# Design review: a minibinder against the nucleotidase CysQ

The target was CysQ, a 3'(2'),5'-bisphosphate nucleotidase from Pseudomonadota, and the sequence used may represent one domain of it. The site consisted of an exposed strand edge, the neighbouring sheet face, and the surrounding helices and loops.

Target sequence: MPARDLALLTEAAREAGRIALRYWRKDPQVWDKGGEHGPVTEADLAVNDMLKAKLLDARPEYGWLSEETPDNADRLAVDTVFIVDPIDGTRAFVAGEETWAHSLAVQRS

Starting binder, 67 residues: RVPLERFLEMLDRSSAESGRPLSVAVVVFGQARDRRAFLPIAPDEYRARIRALTPDLSDPNGVLYED

This is the structural model for those sequences.
């Protein structure tokens, strides 16, 4: 149900913002993800963990694809998948700049 | 350099792998808790609209949508 998924994603995004703001401009722990992926902070992981728990508790039959979660093929076996970037613009987040976002989506057969 | 560019690439790759079209998306800018940026993106043709709404990254408050 697209309208019910929209409401779910909206609430999840608001909670993501509350979590991220606990770290923003508070010198969060930062590290390199390896390769050319750029930085990740403890805020990214906290938001990812909350989103995965909240969204999959609400929709246990959906697949999961996240920037901060190792991918696997299980999501290809289901009709519906969550696609998430917990903090898009992590470089801006680390710099204390305001141009970062929470991006959440559902793709459905 | 737009933050949503990576997200749009994720959506494109996932759709190409599975054939699943986009159903709904939400984007909320971090300081915009008092402002909502909701993109009810039904088909791929709205992808350019997302990019047009994010290129003004000098605006720290994000983009609002109302259905």
């Amino acid at each position: 149900m697209p309208a019910r998924d929209l409401a779910l994603l909206t609430e999840a995004a608001r909670e993501a913002g509350r979590i991220a703001l606990r770290y923003w401009r508070k010198d969060p722990q930062v590290w390199d993800k390896g390769g050319e992926h750029g930085p990740v902070t403890e805020a990214d992981l906290a938001v990812n963990d909350m989103l995965k728990a909240k969204l999959l508790d609400a929709r246990p039959e959906y697949g999961w694809l996240s920037e901060e979660t190792p991918d696997n093929a299980d999501r290809l076996a289901v009709d519906t998948v969550f696609i998430v970037d917990p903090i898009d613009g992590t470089r801006a987040f680390v710099a204390g700049e305001e141009t970062w976002a929470h991006s959440l989506a559902v793709q459905r057969s | 350099r737009v933050p949503l560019e990576r997200f749009l690439e994720m959506l494109d790759r996932s759709s190409a792998e599975s054939g699943r079209p986009l159903s709904v998306a939400v984007v909320v800018f971090g300081q915009a808790r008092d402002r909502r940026a909701f993109l009810p993106i039904a088909p791929d043709e709205y992808r350019a609209r997302i990019r047009a709404l994010t290129p003004d990254l000098s605006d720290p408050n994000g983009v609002l949508y109302e259905d």

Every structure and every change in binding described here was a computational prediction, and none was checked by experiment.

In the starting design, binder residues S23 to G30 paired through their backbone with target W100 to V106. The binder's first helix laid F7, M10 and L11 against target I83, while binder R20 reached toward target R75 and V78. This design served as the first lead, and each mutant was built on the current lead and compared with it.

## P3N/V27S

P3N/V27S left predicted binding about level, and the starting design remained the lead. Binder N3 replaced proline's packing against target D88 with a backbone hydrogen bond, and binder S27 hydrogen-bonded to target S103, where valine had rested. These polar contacts may simply have been worth as much as the packing they replaced.

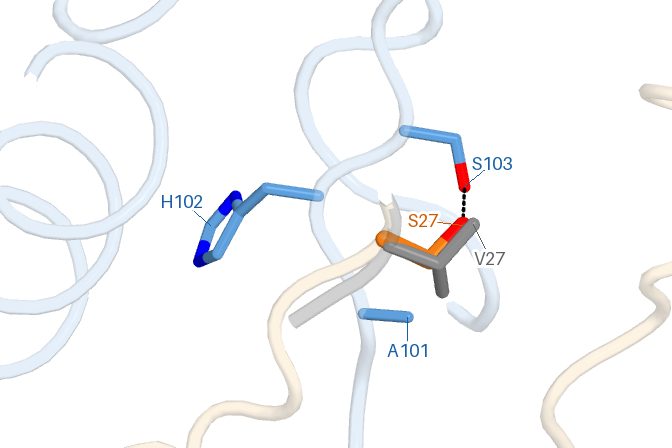
V27S near target A101, H102 and S103, with the old side chain in gray, the new one in orange and target residues in blue. Each close-up shows one of several predicted models, with close polar atoms joined by dashes; only those that persist from model to model count as bonds in the text.

## S14T

S14T gave a predicted loss and was dropped. In the binder's first helix, serine had hydrogen-bonded to target Q107, whereas threonine leaned against target I83. The backbone hydrogen bond between binder L11 and target Q107 also disappeared, suggesting that the extra methyl group disturbed a close polar fit.

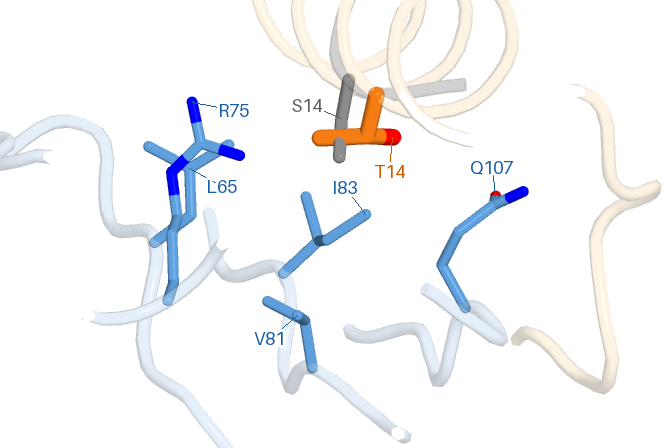
S14T among target L65, R75, V81, I83 and Q107.

## P3H/V27Y

The outcome for P3H/V27Y was a predicted loss, so neither mutation was kept. Binder H3 only grazed target D88. The pose shifted, with binder Y27 meeting target L6 and L9 and forming a backbone hydrogen bond to target L104, originally the partner of binder V26. The strand may have slipped out of register.

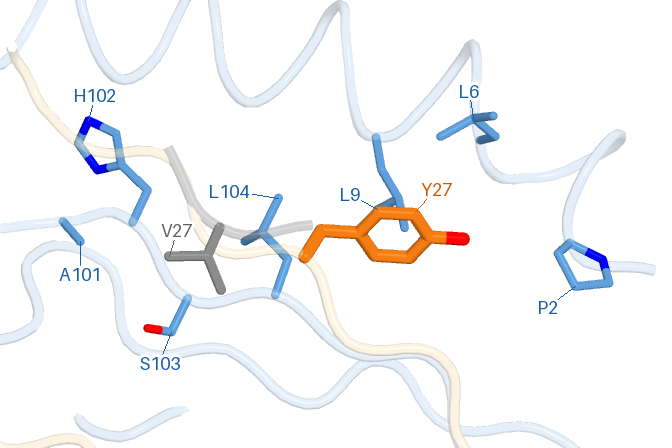
V27Y with target L6, L9, S103 and L104.

## R20E/F38Y

R20E/F38Y was set aside after a predicted loss. Binder R20 had hydrogen-bonded to the backbone of target R75 and V78 and lain along target D79, V81 and Q107 to S109. The shorter glutamate reached only target Q107 and R108, and binder P21 lost its backbone pairing with the latter. Binder position 38 stayed peripheral, making the loop the likelier cause.

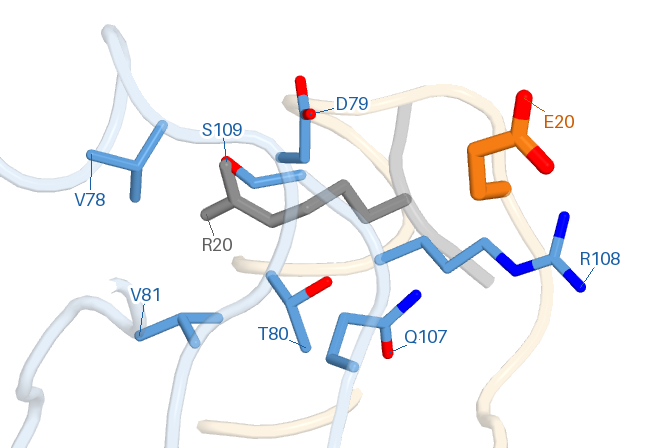
R20E beside target V78, D79, V81, Q107 and R108.

## F7M/L57Y

F7M/L57Y produced a predicted loss and was not retained. Binder M7 kept phenylalanine's contacts on the sheet face and added target V84, but binder Y57 gave up leucine's contact with target T99. The pose moved, and binder L11 parted from target I83 and Q107. Either mutation could have been responsible.

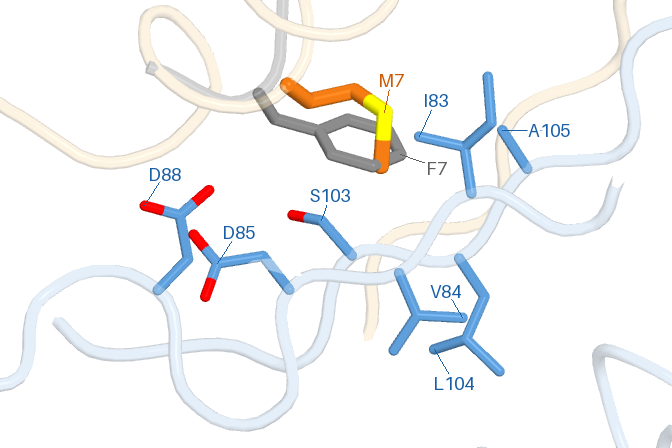
F7M with target I83, V84, S103, L104 and A105.

## F7V/S15T

A large predicted loss ruled out F7V/S15T. Binder F7 had covered target I83 and S103 to A105, while binder S15 had hardly reached target Q107. Valine may have been too small for that sheet surface, but the mutant could not be placed reliably, so its contacts were unknown.

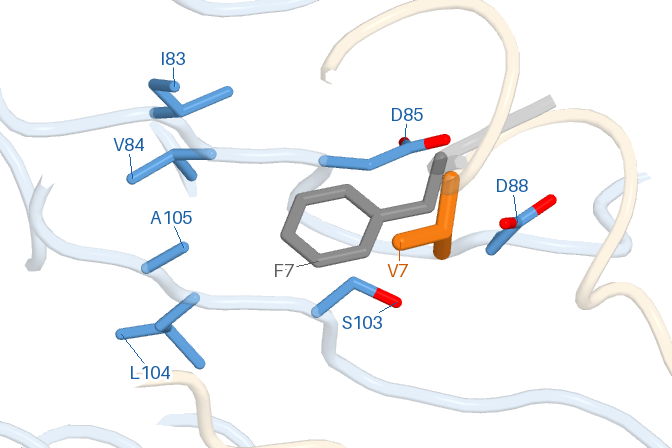
F7V with target I83, S103, L104 and A105.

## G62V

G62V made no appreciable difference to predicted binding and was not adopted. Neither glycine nor valine at this binder loop position held a lasting contact with the target. Binder A25 lost contact with target A105, at no evident cost.

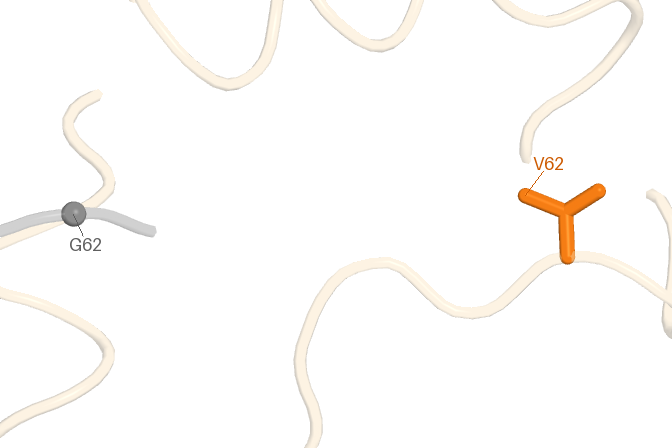
G62V, with the old binder overlaid on the new pose and no target residue near enough to draw.

## M10V/V24K

M10V/V24K led to a predicted loss, leaving the lead unchanged. Binder M10 had rested against target S66, E67 and I83, and binder V24 against target L6 and V106. Shortening the first or charging the second could have spoiled this packing, although the modelled complex was too uncertain to tell.

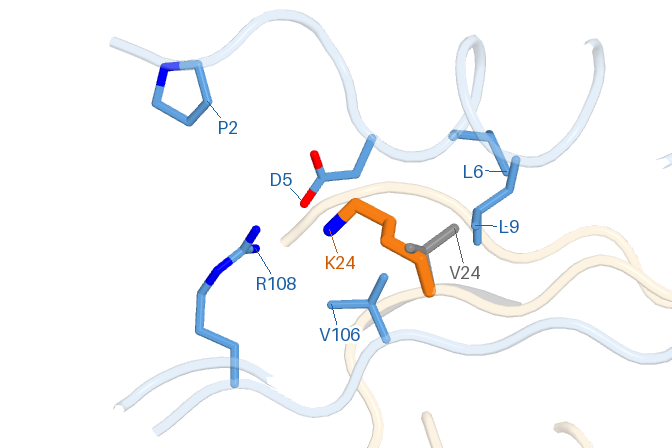
V24K near target D5, L6, L9 and V106.

## R20Y

R20Y gave a predicted gain and became the current lead. Tyrosine kept the hydrogen bond to the backbone of target V78 and the broad packing of arginine. It lost the bond to target R75 but also removed a positive charge from beside that residue. Easing this repulsion while still covering the surface, as glutamate had not, may explain the gain. Elsewhere, binder R51 and L64 met target L6 and R14, respectively.

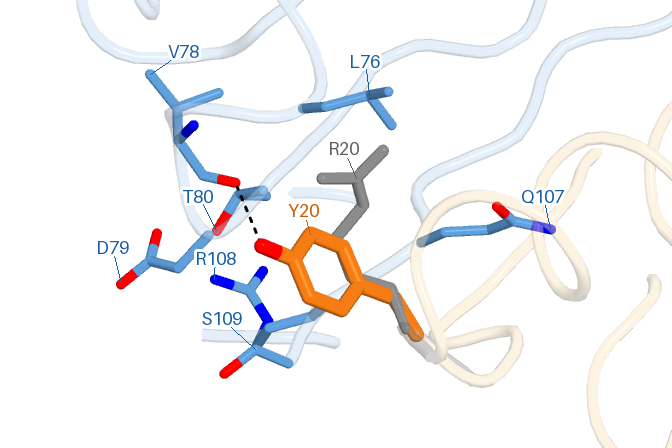
R20Y beside target V78, D79, Q107, R108 and S109.

## V24L/F38L

With V24L/F38L came a large predicted loss, and both mutations were discarded. Binder L24 preserved the backbone pairing with target V106 and added packing against target L9 and V106, while binder L38 only brushed target L6. Binder R51 and L64 lost their recent contacts, but these changes did not readily explain so large an effect.

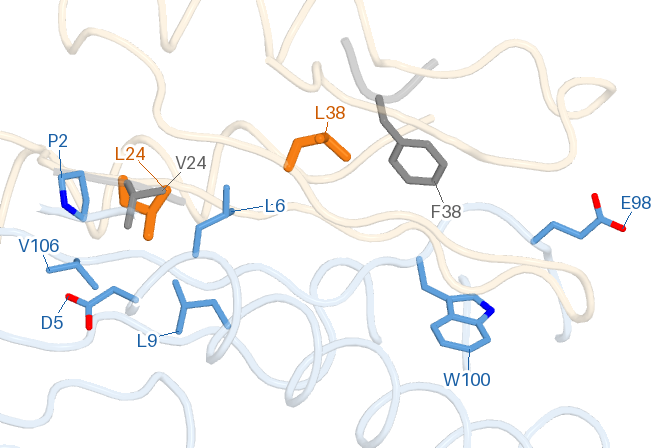
V24L/F38L with target D5, L6, L9, W100 and V106.

## G62V on the R20Y background

Applied to the current lead, G62V caused a predicted loss and was rejected. Here binder G62 had made a backbone hydrogen bond to target R14. Valine lost that bond, and binder R51 and L64 lost their packing. Glycine permits backbone shapes that valine disfavors, which may have mattered once this loop engaged the target.

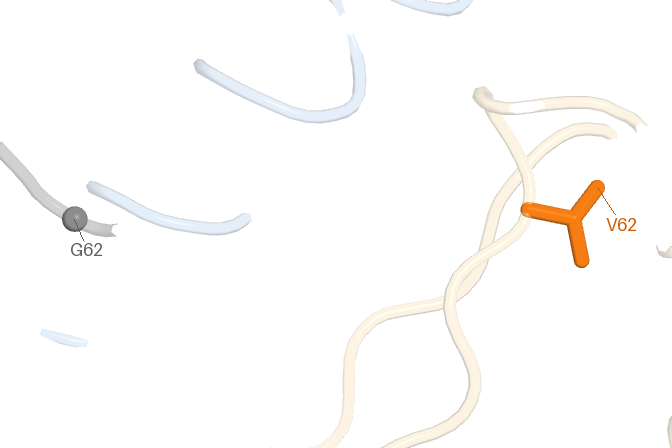
G62V, with the previous binder superimposed on the new pose and no target residue within drawing range.

## L22E/V24F

L22E/V24F showed a large predicted loss and went no further. Binder L22 had lain at the fringe of target A105 to Q107, and binder V24 had fitted against target D5 and L6. No dependable pose emerged, so crowding by phenylalanine and a poorly placed charge remained only possibilities.

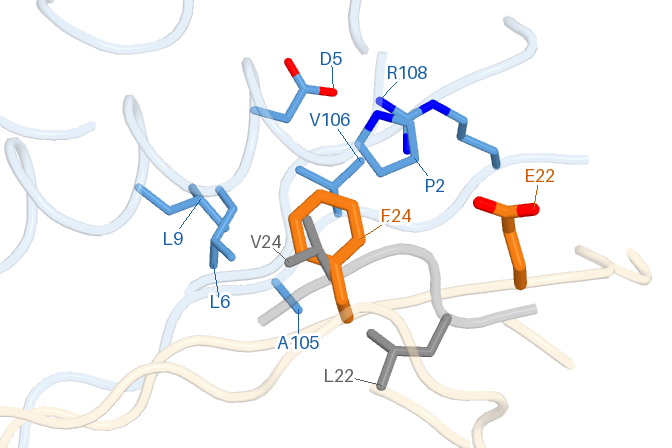
L22E/V24F near target D5, L6, A105, V106 and R108.

## Y20R/P55L

Y20R/P55L brought a large predicted gain and became the current lead. In the binder's second strand, proline had made no stable contact, whereas L55 settled onto a hydrophobic patch of target G17, L21 and W100. Binder L57 also reached target W100, and binder L64 reached target A13. The restored arginine recovered its hydrogen bond to the backbone of target R75, along with the nearby like charge. This mutant differed from the start only by P55L, which pointed to leucine as the source of the gain.

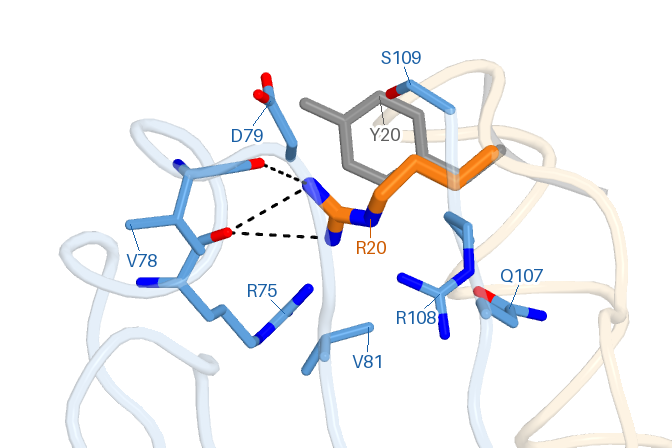
Y20R beside target R75, V78, V81, Q107 and R108.

## S14Y/L22M

S14Y/L22M resulted in a predicted loss and was not kept. Binder Y14 lay against target L65 and I83 but gave up serine's hydrogen bond to target Q107, while binder position 22 remained marginal. As with threonine, added packing seemed a poor trade for that bond.

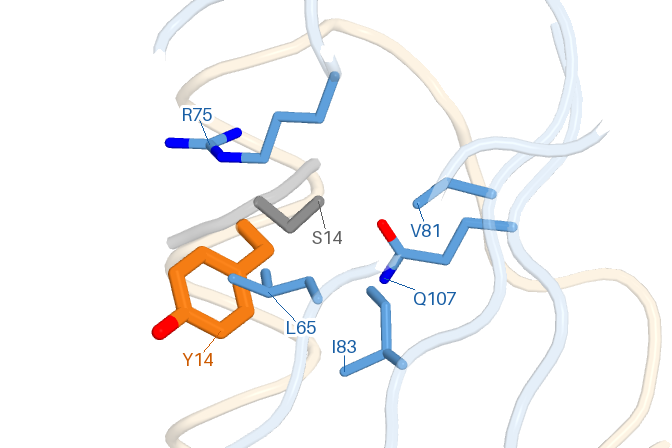
S14Y among target L65, R75, V81, I83 and Q107.

## A25L/P60E

For A25L/P60E the predicted loss was large, and the current lead stood. Binder A25 had sat against target A105, but leucine only skimmed it, perhaps for lack of room. Binder E60 lost proline's faint contact with target R18 and L21. Hydrogen bonds from binder R6 and Q31 also disappeared, and the two mutations' effects could not be separated.

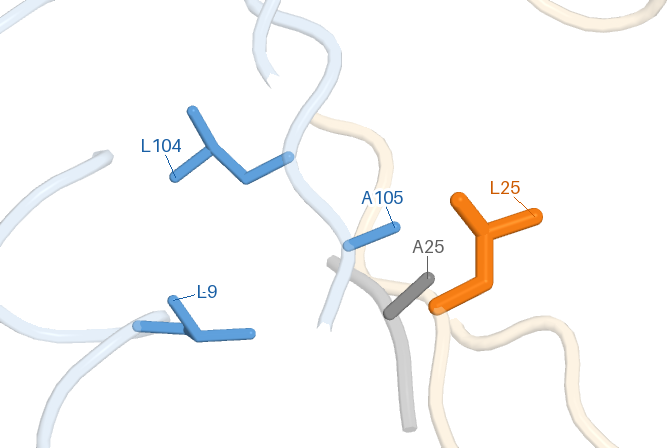
A25L near target L9, L104 and A105.

## V24D/V26L

V24D/V26L was abandoned after a large predicted loss. Binder L26 took over the former place of V24, against target D5 and L6 and paired with target V106, while binder D24 moved to target R108. The strand had apparently slid by two residues, possibly keeping aspartate out of a largely nonpolar site.

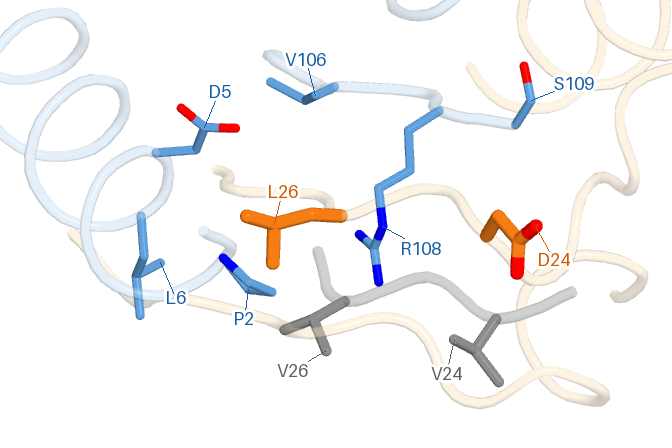
V24D/V26L with target D5, L6, V106 and R108, the old binder overlaid on the new pose.

## P21R/L55E

P21R/L55E incurred a large predicted loss and was dropped. Binder R21 maintained the backbone pairing with target R108, but binder E55 no longer engaged target G17, L21 or W100. A carboxylate is costly to bury on such a patch, so L55E was the more plausible cause, though it was not tested alone.

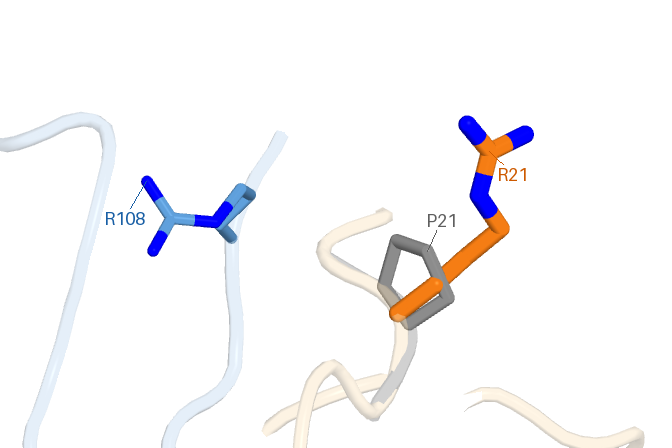
P21R beside target R108.

## L4G/F7I

L4G/F7I yielded a predicted gain and was carried forward. Binder G4 exchanged leucine's packing against target D88 for a backbone hydrogen bond. Binder I7 contacted target I83, V84 and S103, where phenylalanine had most recently touched S103 and A105. Binder P3 met target T99 and W100, and binder R6 traded its bonds to target D85 and I87 for one to D88. Glycine's flexibility and isoleucine's shape may together have reseated the start of the helix.

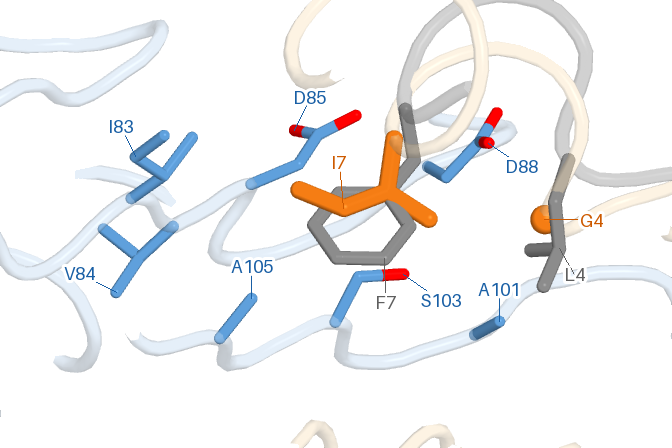
L4G/F7I with target I83, V84, D88, S103 and A105.

## The resulting design: L4G/F7I/P55L

The best design carried L4G/F7I/P55L. It showed a large predicted gain over the start, and its interface was modelled with confidence.

Final sequence: RVPGERILEMLDRSSAESGRPLSVAVVVFGQARDRRAFLPIAPDEYRARIRALTLDLSDPNGVLYED

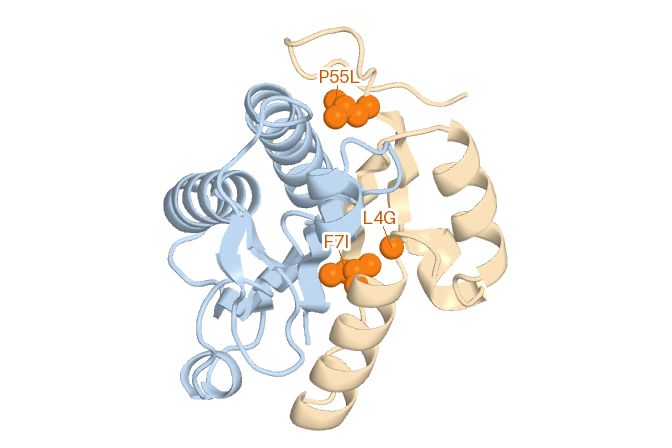
The final complex, with the target in pale blue, the binder in pale orange and the side chains changed by L4G/F7I/P55L as orange spheres.

## What the predictions favored

The predictions favored a binder strand paired in register with target W100 to V106, with compact nonpolar side chains at binder V24, A25 and V26. Every mutant that added bulk or charge there gave a predicted loss, although each carried two mutations.

On one side of that strand, the preferred helix had hydrophobic I7, M10 and L11 over target I83, preceded by a flexible G4. Isoleucine gained only in company with that glycine, while methionine and valine at binder position 7 lost in other pairings. Binder position 14 favored serine bonded to target Q107 over larger residues. Binder position 20 accepted arginine or tyrosine, both large enough to cover the surface and bond to the backbone of target V78.

On the other side, the clearest predicted benefit came from binder L55 covering target G17, L21 and W100, supported by binder L57 and L64, with glycine best retained at binder position 62. The predictions argued against acidic residues at binder positions 20, 24 and 55, and against seeking extra packing at the expense of the strand register or the hydrogen bond to target Q107.